# Substitutions in a nanobody modelled against a SelT/SelW/SelH family protein

The target is a SelT/SelW/SelH family protein from an unclassified Psychrilyobacter, possibly a single domain of it.

Target sequence: MKPVLSIEFCISCGYEKRALTLMETFVRLYKNDVSSFNLIPSSGGAFEIKFEDLLIFSKRSEDRFPITEELLRTLDEKIRDKK

Starting nanobody, numbered sequentially along the chain: QVQLQESGGGLVAAGGSLRLSCAASGNTENILRMGWYRQAPGKERELVASISLFGYAYYADSVKGRFTISRDNAKNTVYLAMASLKPEDTAVYYCAAYVLERIGGASDIYGAKEYWGQGTQVTVSS

Structure prediction before any mutation:
């Protein structure tokens, strides 16, 4: 079964442009590898990225936005391992 | 900017083999994925195969087991080895690259931009 990829983002913080841009990248790169892409409105400065049940990036933990290249390397590895 | 040059197309008998090449030039450091699409007359363009920066490959069901995608990072080149070719594989084959590029005014926002080659004809005769 193909995995789910999600972005949880703080709505009141103005993170929607970052979330939408990252999701567009995910869709363009992983549309044949992922069963669904979820954008999850949230609060508290959230910018949290999950692959299935695995939290692969957490702004709450890192106190920064993800570095896109590093995130994509992690996703490629997780998708490869799931297969 | 990235430029893509396909080669290796041609006429081949059914059951035969061909190897397509696509060389990328320009700002190639941020290429995230390269792939092959095809478009037969009267049909929509369809993804055939793609390969990620780390070597993860995807194949359309119609070509699994017959086609193999690979890449040579030193040459910024992707290859499509096509075996057991069928007349149904007749199409123009296009190389595509997905390149990570800066978007908007903020220096830390990046997105994927698509680049396409000119296409190379593959014709499989019965």
């Amino acid at each position: 079964m193909k995995p789910v990829l999600s972005i949880e983002f703080c709505i009141s913080c103005g993170y929607e442009k970052r979330a939408l841009t990252l999701m567009e990248t995910f869709v363009r790169l992983y549309k044949n590898d992922v069963s669904s892409f979820n954008l999850i409105p949230s609060s508290g400065g959230a910018f949290e990225i999950k692959f299935e049940d695995l939290l692969i990036f957490s702004k709450r933990s890192e106190d920064r936005f993800p570095i896109t290249e590093e995130l994509l390397r992690t996703l490629d590895e997780k998708i490869r391992d799931k297969k | 900017q990235v430029q893509l040059q396909e080669s290796g197309g041609g006429l081949v008998a059914a059951g035969g083999s061909l190897r397509l090449s696509c060389a990328a030039s320009g700002n190639t450091e941020n290429i995230l994925r390269m792939g092959w699409y095809r478009q037969a007359p009267g049909k929509e363009r369809e993804l055939v195969a793609s390969i990620s920066l780390f070597g993860y490959a995807y194949y359309a069901d119609s070509v699994k087991g017959r086609f193999t995608i690979s890449r040579d990072n030193a040459k910024n080149t992707v290859y499509l080895a096509m075996a057991s070719l069928k007349p149904e594989d007749t199409a123009v084959y296009y190389c595509a690259a997905y390149v990570l590029e800066r978007i908007g005014g903020a220096s830390d926002i990046y997105g994927a931009k698509e680049y396409w080659g000119q296409g190379t004809q593959v014709t499989v005769s019965s």

All structures and outcomes described here are computed predictions, and none has been measured.

## 1. D108H

The first step, D108H, is predicted to diminish binding. It exchanges an acidic side chain in the nanobody's CDR3 for a largely neutral ring. Neither version settles reliably on the target, so no contact can account for the difference, and the starting design remains the parent.

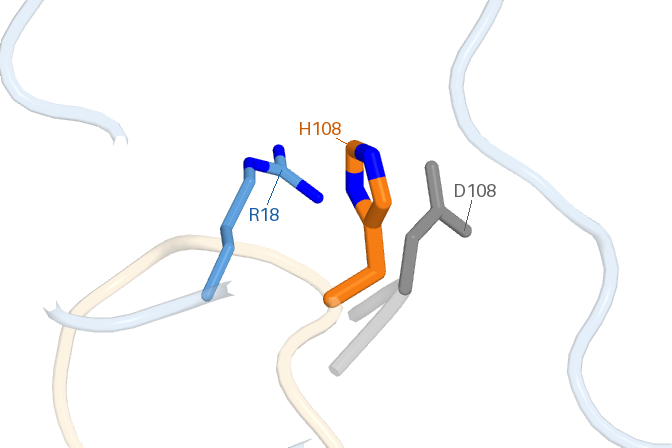
D108H near target R18, with the old side chain in gray, the new one in orange and target residues in blue. Throughout, dashed lines are the polar contacts of just the one model drawn; the text counts only contacts that most of the models share.

## 2. R33Y/Y98Q

With R33Y/Y98Q, predicted affinity falls. The nanobody gives up a positive charge in CDR1 and an aromatic ring in CDR3, but its placement is still too uncertain to interpret either change. Both are discarded.

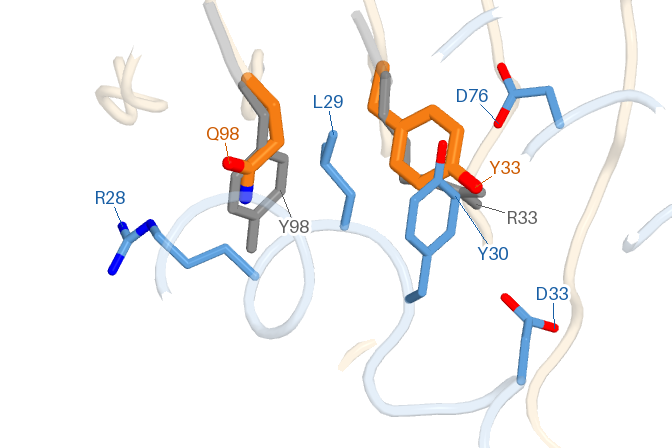
R33Y/Y98Q with target R28, L29, Y30, D33 and D76.

## 3. F54E/D108S

F54E/D108S weakens the modelled interaction. It puts an acid in place of a CDR2 ring and removes an acid from CDR3. Again there is no dependable binding mode to explain the result, and the parent stays.

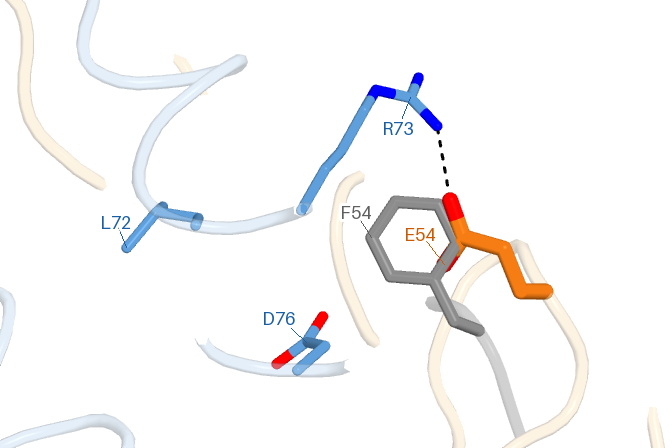
F54E with target L72, R73 and D76.

## 4. L32F/Y110L

L32F/Y110L is predicted to boost binding greatly, and a well-defined complex emerges. In CDR1, F32 rests against target L29 and L72, a hydrophobic pair well suited to an aromatic ring. In CDR3, L110 lies against target T68 and forms backbone hydrogen bonds with target T25 and T68. The two substitutions cannot be credited separately, and both enter the new parent.

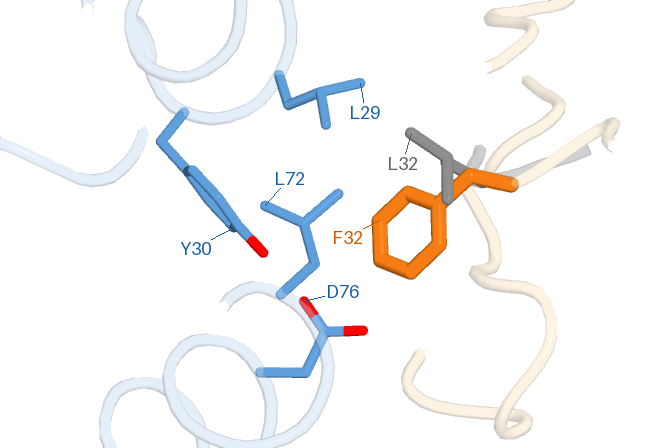
L32F with target L29, Y30, L72 and D76.

## 5. G111R

Predicted affinity falls with G111R. The CDR3 glycine only grazes target T21 and T25, whereas arginine reaches target E24 and brings its positive charge close to target R28. Binder L100 also loses target E69, and binder I109 loses target P66. Repulsion and added bulk may both unsettle the loop, and the glycine is retained.

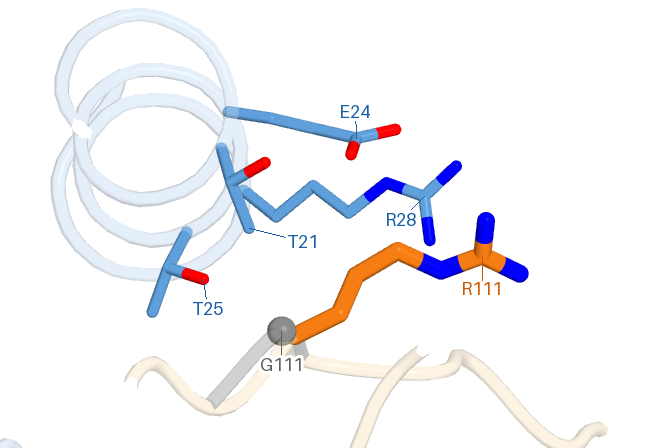
G111R with target T21, E24, T25 and R28.

## 6. A106Y

The modelled interaction gets stronger with A106Y. Alanine at this CDR3 position scarcely reaches target K17, but tyrosine lies against both K17 and R18, whose long side chains offer a good surface for a ring.

Binder D108 also gains backbone hydrogen bonds with target T68, and binder F54 meets target D76, although binder L100 leaves target E69. The ring probably helps both directly and by reseating the nanobody. This design becomes the parent.

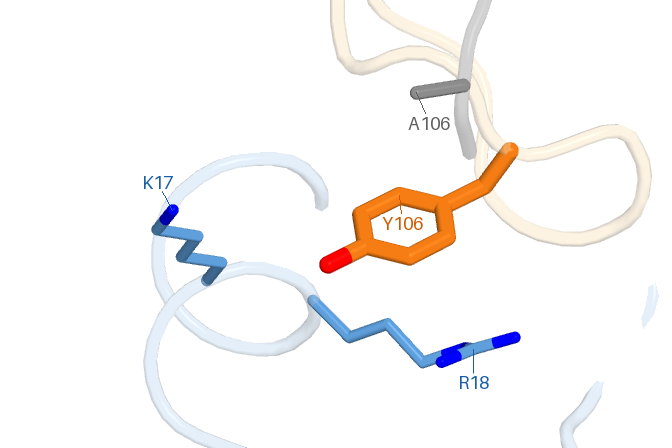
A106Y with target K17 and R18, the old binder superimposed on the new pose.

## 7. F54Q/G55N

F54Q/G55N is predicted to diminish binding. Binder F54 contacts target R73 and D76 and forms a backbone hydrogen bond with R80, while glutamine keeps only R73. Binder G55 brushes target R80, and asparagine finds no lasting partner.

Nearby, binder S52 loses its hydrogen bond to target D76, and binder Y56 loses target D33. CDR2 appears to loosen as a whole, which a restored contact between binder L100 and target E69 does not offset. The pair is dropped.

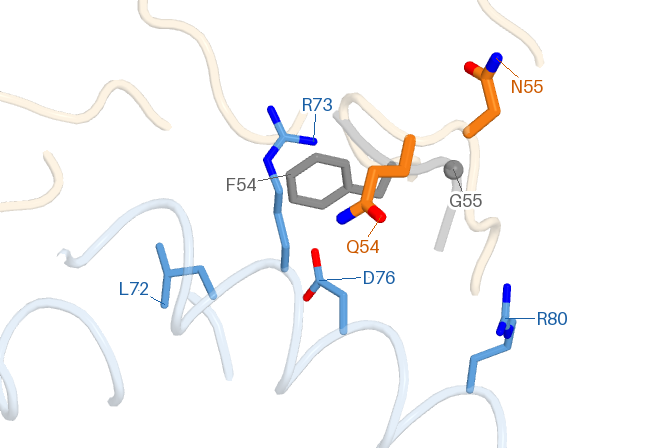
F54Q/G55N with target L72, R73, D76 and R80.

## 8. S52T/I109L

Under S52T/I109L, the modelled interaction gets weaker. In CDR2, threonine preserves serine's hydrogen bond to target D76 and adds some packing there. In CDR3, isoleucine fits among target R18, T21, L22 and P66, but leucine retains only T21.

Binder A112 also lets go of target T25, and binder R33 switches its salt bridge from target D76 to D33. The lost CDR3 packing is a plausible cause, though this step does not isolate it. The parent is unchanged.

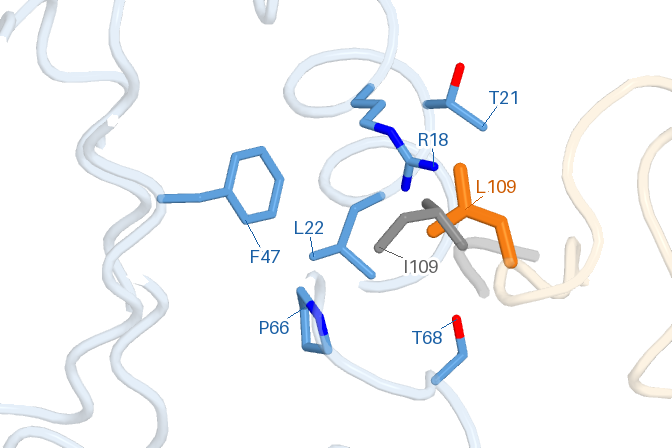
I109L with target R18, T21, L22, F47, P66 and T68.

## 9. F54Y/A112Y

Predicted affinity falls sharply with F54Y/A112Y, and the complex is no longer well defined. The first substitution adds only a hydroxyl to the ring beside target R73 and D76. The second puts a large ring where CDR3 alanine sits close against target T25, R28 and L29. Crowding at binder position 112 is the likelier explanation, but there is no reliable structure to confirm it. Neither substitution is kept.

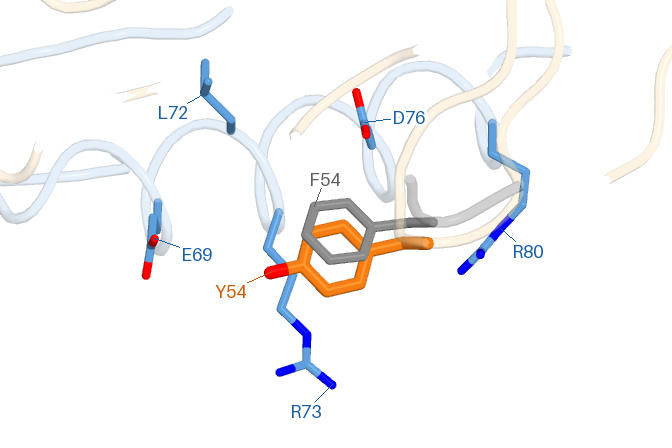
F54Y with target E69, L72, R73, D76 and R80.

## 10. R33K/Y56L

R33K/Y56L strengthens the modelled interaction. Like arginine, binder K33 donates a hydrogen bond to the backbone of target L29. It lacks the salt bridge to target D76 but now packs against L29. In CDR2, leucine keeps tyrosine's contacts with target D76, I79 and R80 while giving up the packing and hydrogen bonds at D33 and K83.

The loss of polar contacts does not explain the gain, although exposed bonds of this kind compete with water and may be worth little. Both substitutions carry forward.

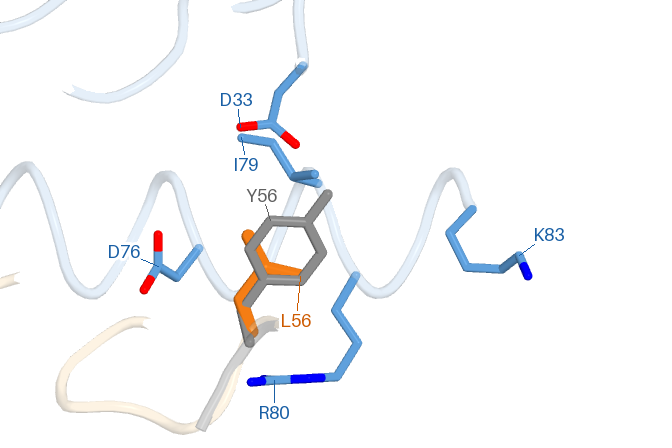
Y56L with target D33, D76, I79, R80 and K83.

## 11. I109L

On its own, I109L lowers predicted affinity. Leucine still touches target R18, T21 and L22 but misses P66. Binder K33 loses its packing against target L29, and binder A112 shifts from target T25 toward R28. Because the two side chains are isomers, the preference probably reflects shape, with isoleucine branching closer to the backbone. Isoleucine stays.

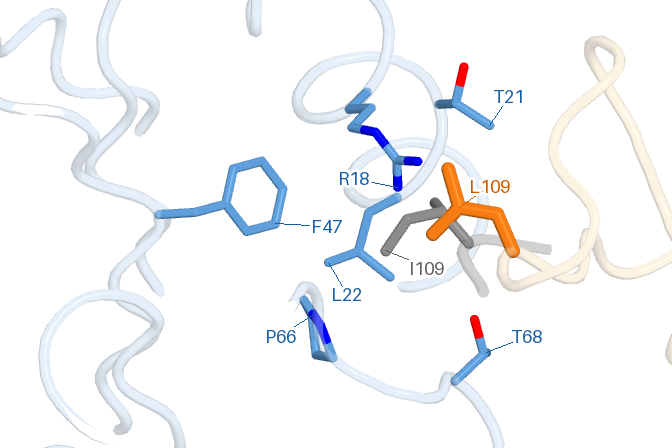
I109L with target R18, T21, L22, F47, P66 and T68.

## 12. F54L/I109V

The modelled interaction becomes much weaker with F54L/I109V. Binder L54 preserves the ring's contacts with target R73, D76 and R80. V109, one carbon smaller than isoleucine, holds target T21 and L22 but loses R18 and P66.

Binder I103 now touches target T21, and binder A112 again trades target T25 for R28. An underfilled site at binder position 109 would fit these changes, although losing the CDR2 ring may also matter. The pair is rejected.

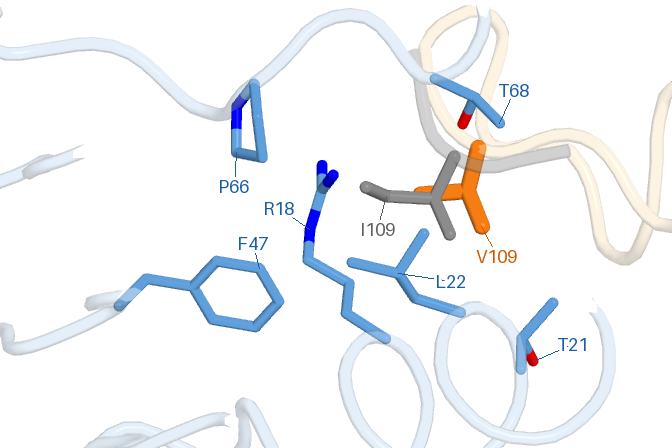
I109V with target R18, T21, L22, F47, P66 and T68.

## 13. K33L/G104D

K33L/G104D is predicted to diminish binding severely. Leucine still contacts target L29, but its side chain cannot replace lysine's hydrogen bond to that backbone. In CDR3, aspartate forms a salt bridge with target K17, which glycine hardly reaches.

Meanwhile, binder Y106 loses target R18, and binder D108 loses its backbone hydrogen bonds with target T68. The missing donor, a distorted CDR3 or both may outweigh the new charge pair. The parent stands.

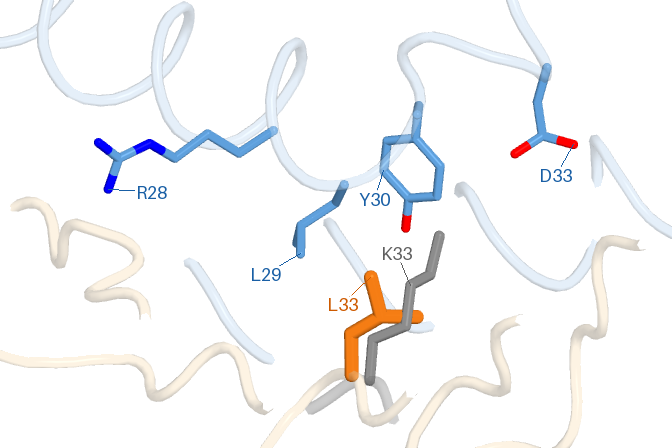
K33L with target R28, L29, Y30 and D33.

## 14. F54Y/Y98D

F54Y/Y98D leaves predicted affinity essentially unchanged. Binder Y54 reproduces phenylalanine's contacts, and D98 touches target L29 as tyrosine does. Binder A112 loses its packing against target T25 and its backbone hydrogen bond with R28, at no evident net cost. The parent is retained, but the tolerance of Y54 here points toward A112Y as the problem in step 9.

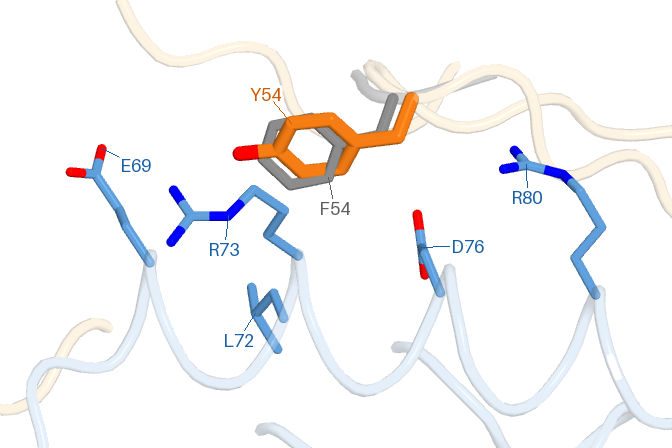
F54Y with target E69, L72, R73, D76 and R80.

## 15. F54Y/A112V

Predicted affinity rises with F54Y/A112V. Binder Y54 again keeps the existing contacts with target R73, D76 and R80. Valine gives up alanine's backbone hydrogen bond with target R28 but packs against that residue as well as T25 and L29, and binder E114 gains a salt bridge to R28.

The new contacts cluster around binder position 112, suggesting room for a small branched side chain where tyrosine may be too large. Valine is not tested alone, however, and both substitutions pass into the new parent.

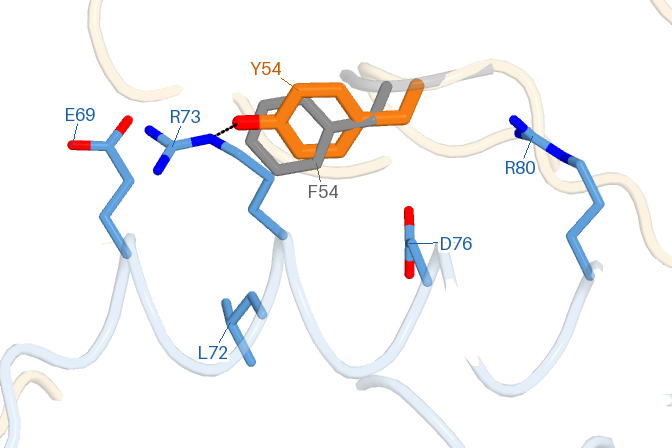
F54Y with target E69, L72, R73, D76 and R80.

## 16. S52D/I109F

With S52D/I109F, the modelled interaction weakens drastically and the nanobody has no dependable placement. Aspartate replaces a serine that hydrogen-bonds to target D76, potentially setting two acids together. Phenylalanine may also crowd the site between target R18, T21, L22 and P66. Either could be responsible, and both are discarded.

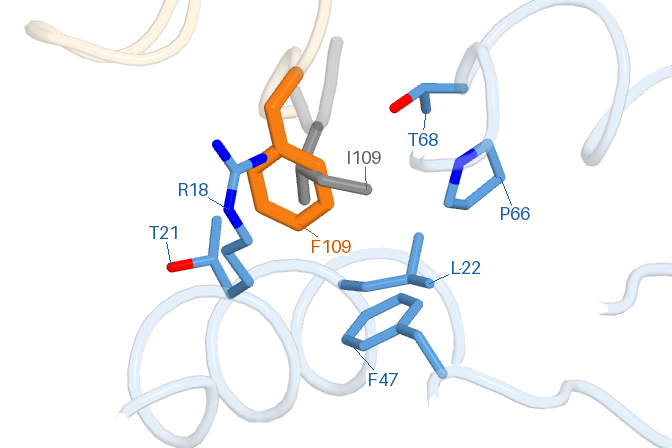
I109F with target R18, T21, L22, F47, P66 and T68.

## 17. K33V/I109W

K33V/I109W brings a steep fall in predicted affinity. Valine loses lysine's hydrogen bond and only skims target L29, while tryptophan keeps just target R18 from isoleucine's contacts. Binder D108 and L110 both lose their backbone hydrogen bonds with target T68, as though the large ring pushes CDR3 away. Binder F32 gains a contact with target D76, but this does not compensate, and the parent stays.

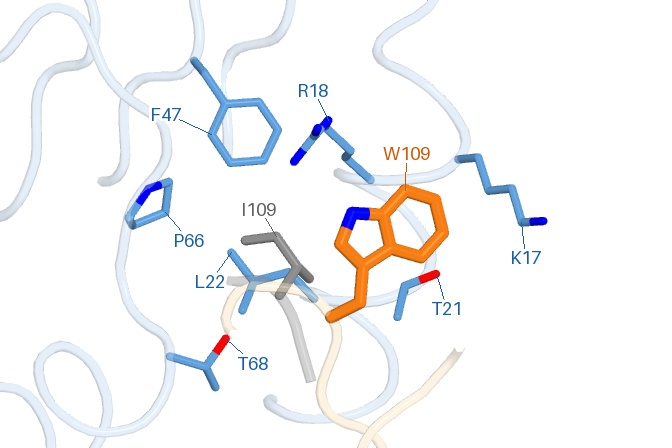
I109W with target K17, R18, T21, L22, F47, P66 and T68.

## 18. F32N/I109D

F32N/I109D is predicted to diminish binding. Asparagine keeps target L29 but loses L72, and aspartate exchanges isoleucine's packing for a salt bridge to target R18. Binder D108 loses its own bridge to R18 while gaining contact with target I67, and binder Y106 leaves target K17. The new charge pair thus seems merely to replace an existing one, at the expense of hydrophobic contact. Neither substitution is adopted.

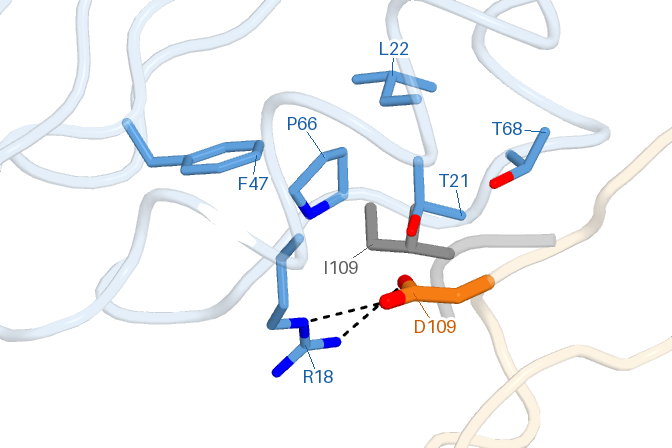
I109D with target R18, T21, L22, F47, P66 and T68.

## 19. I109L

Applied to the current parent, I109L weakens the modelled interaction. Leucine contacts target R18 and T21 but misses L22 and P66, and binder K33 loses its packing against target L29. New contacts from binder I103 to target T21 and from binder L110 to target E69 do not make up the loss. As in step 11, isoleucine appears to fit better and is retained.

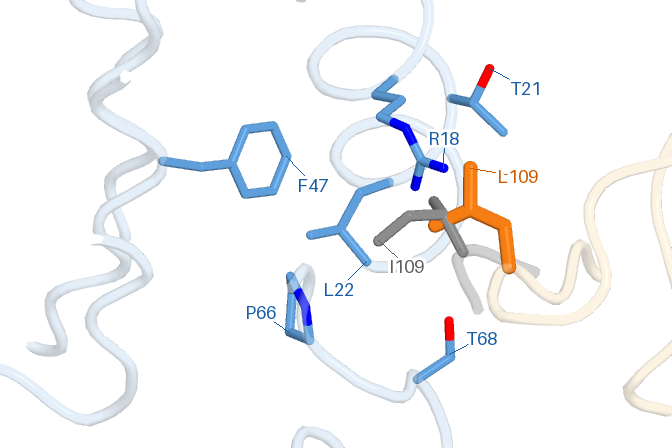
I109L with target R18, T21, L22, F47, P66 and T68.

## The resulting design

The best design comes from step 15 and carries L32F/R33K/F54Y/Y56L/A106Y/Y110L/A112V. Its predicted binding is far stronger than that of the starting nanobody, and its interface is modelled with confidence.

Final sequence: QVQLQESGGGLVAAGGSLRLSCAASGNTENIFKMGWYRQAPGKERELVASISLYGLAYYADSVKGRFTISRDNAKNTVYLAMASLKPEDTAVYYCAAYVLERIGGYSDILGVKEYWGQGTQVTVSS

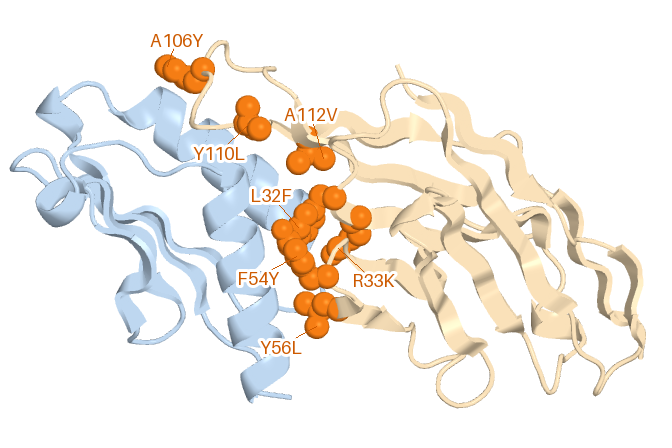
The final complex, with the target in pale blue, the binder in pale orange and side chains that differ from the start as orange spheres.

## What the predictions favor

In CDR3, the predictions favor isoleucine at binder position 109, set among target R18, T21, L22 and P66. Around it, Y106 covers target K17 and R18, while D108 and L110 hydrogen-bond to target T68 through the backbone. A compact hydrophobic residue such as V112 suits target T25, R28 and L29, and the acids D108 and E114 pair with target R18 and R28.

In CDR1, the preferred arrangement is a ring at position 32 across target L29 and L72, beside a lysine at 33 that donates a hydrogen bond to the L29 backbone. In CDR2, it is serine at 52 bonded to target D76, phenylalanine or tyrosine at 54 against target R73 and D76, and leucine at 56 against target I79 and R80. Many of these preferences are inferred from paired substitutions.

The predictions argue against replacing binder I109, even with its isomer, and against arginine at 111 near target R28. More tentatively, they disfavor a bulky ring at 112, an acid at 52, an aliphatic side chain at 33, and new salt bridges that come at the cost of existing packing or backbone hydrogen bonds.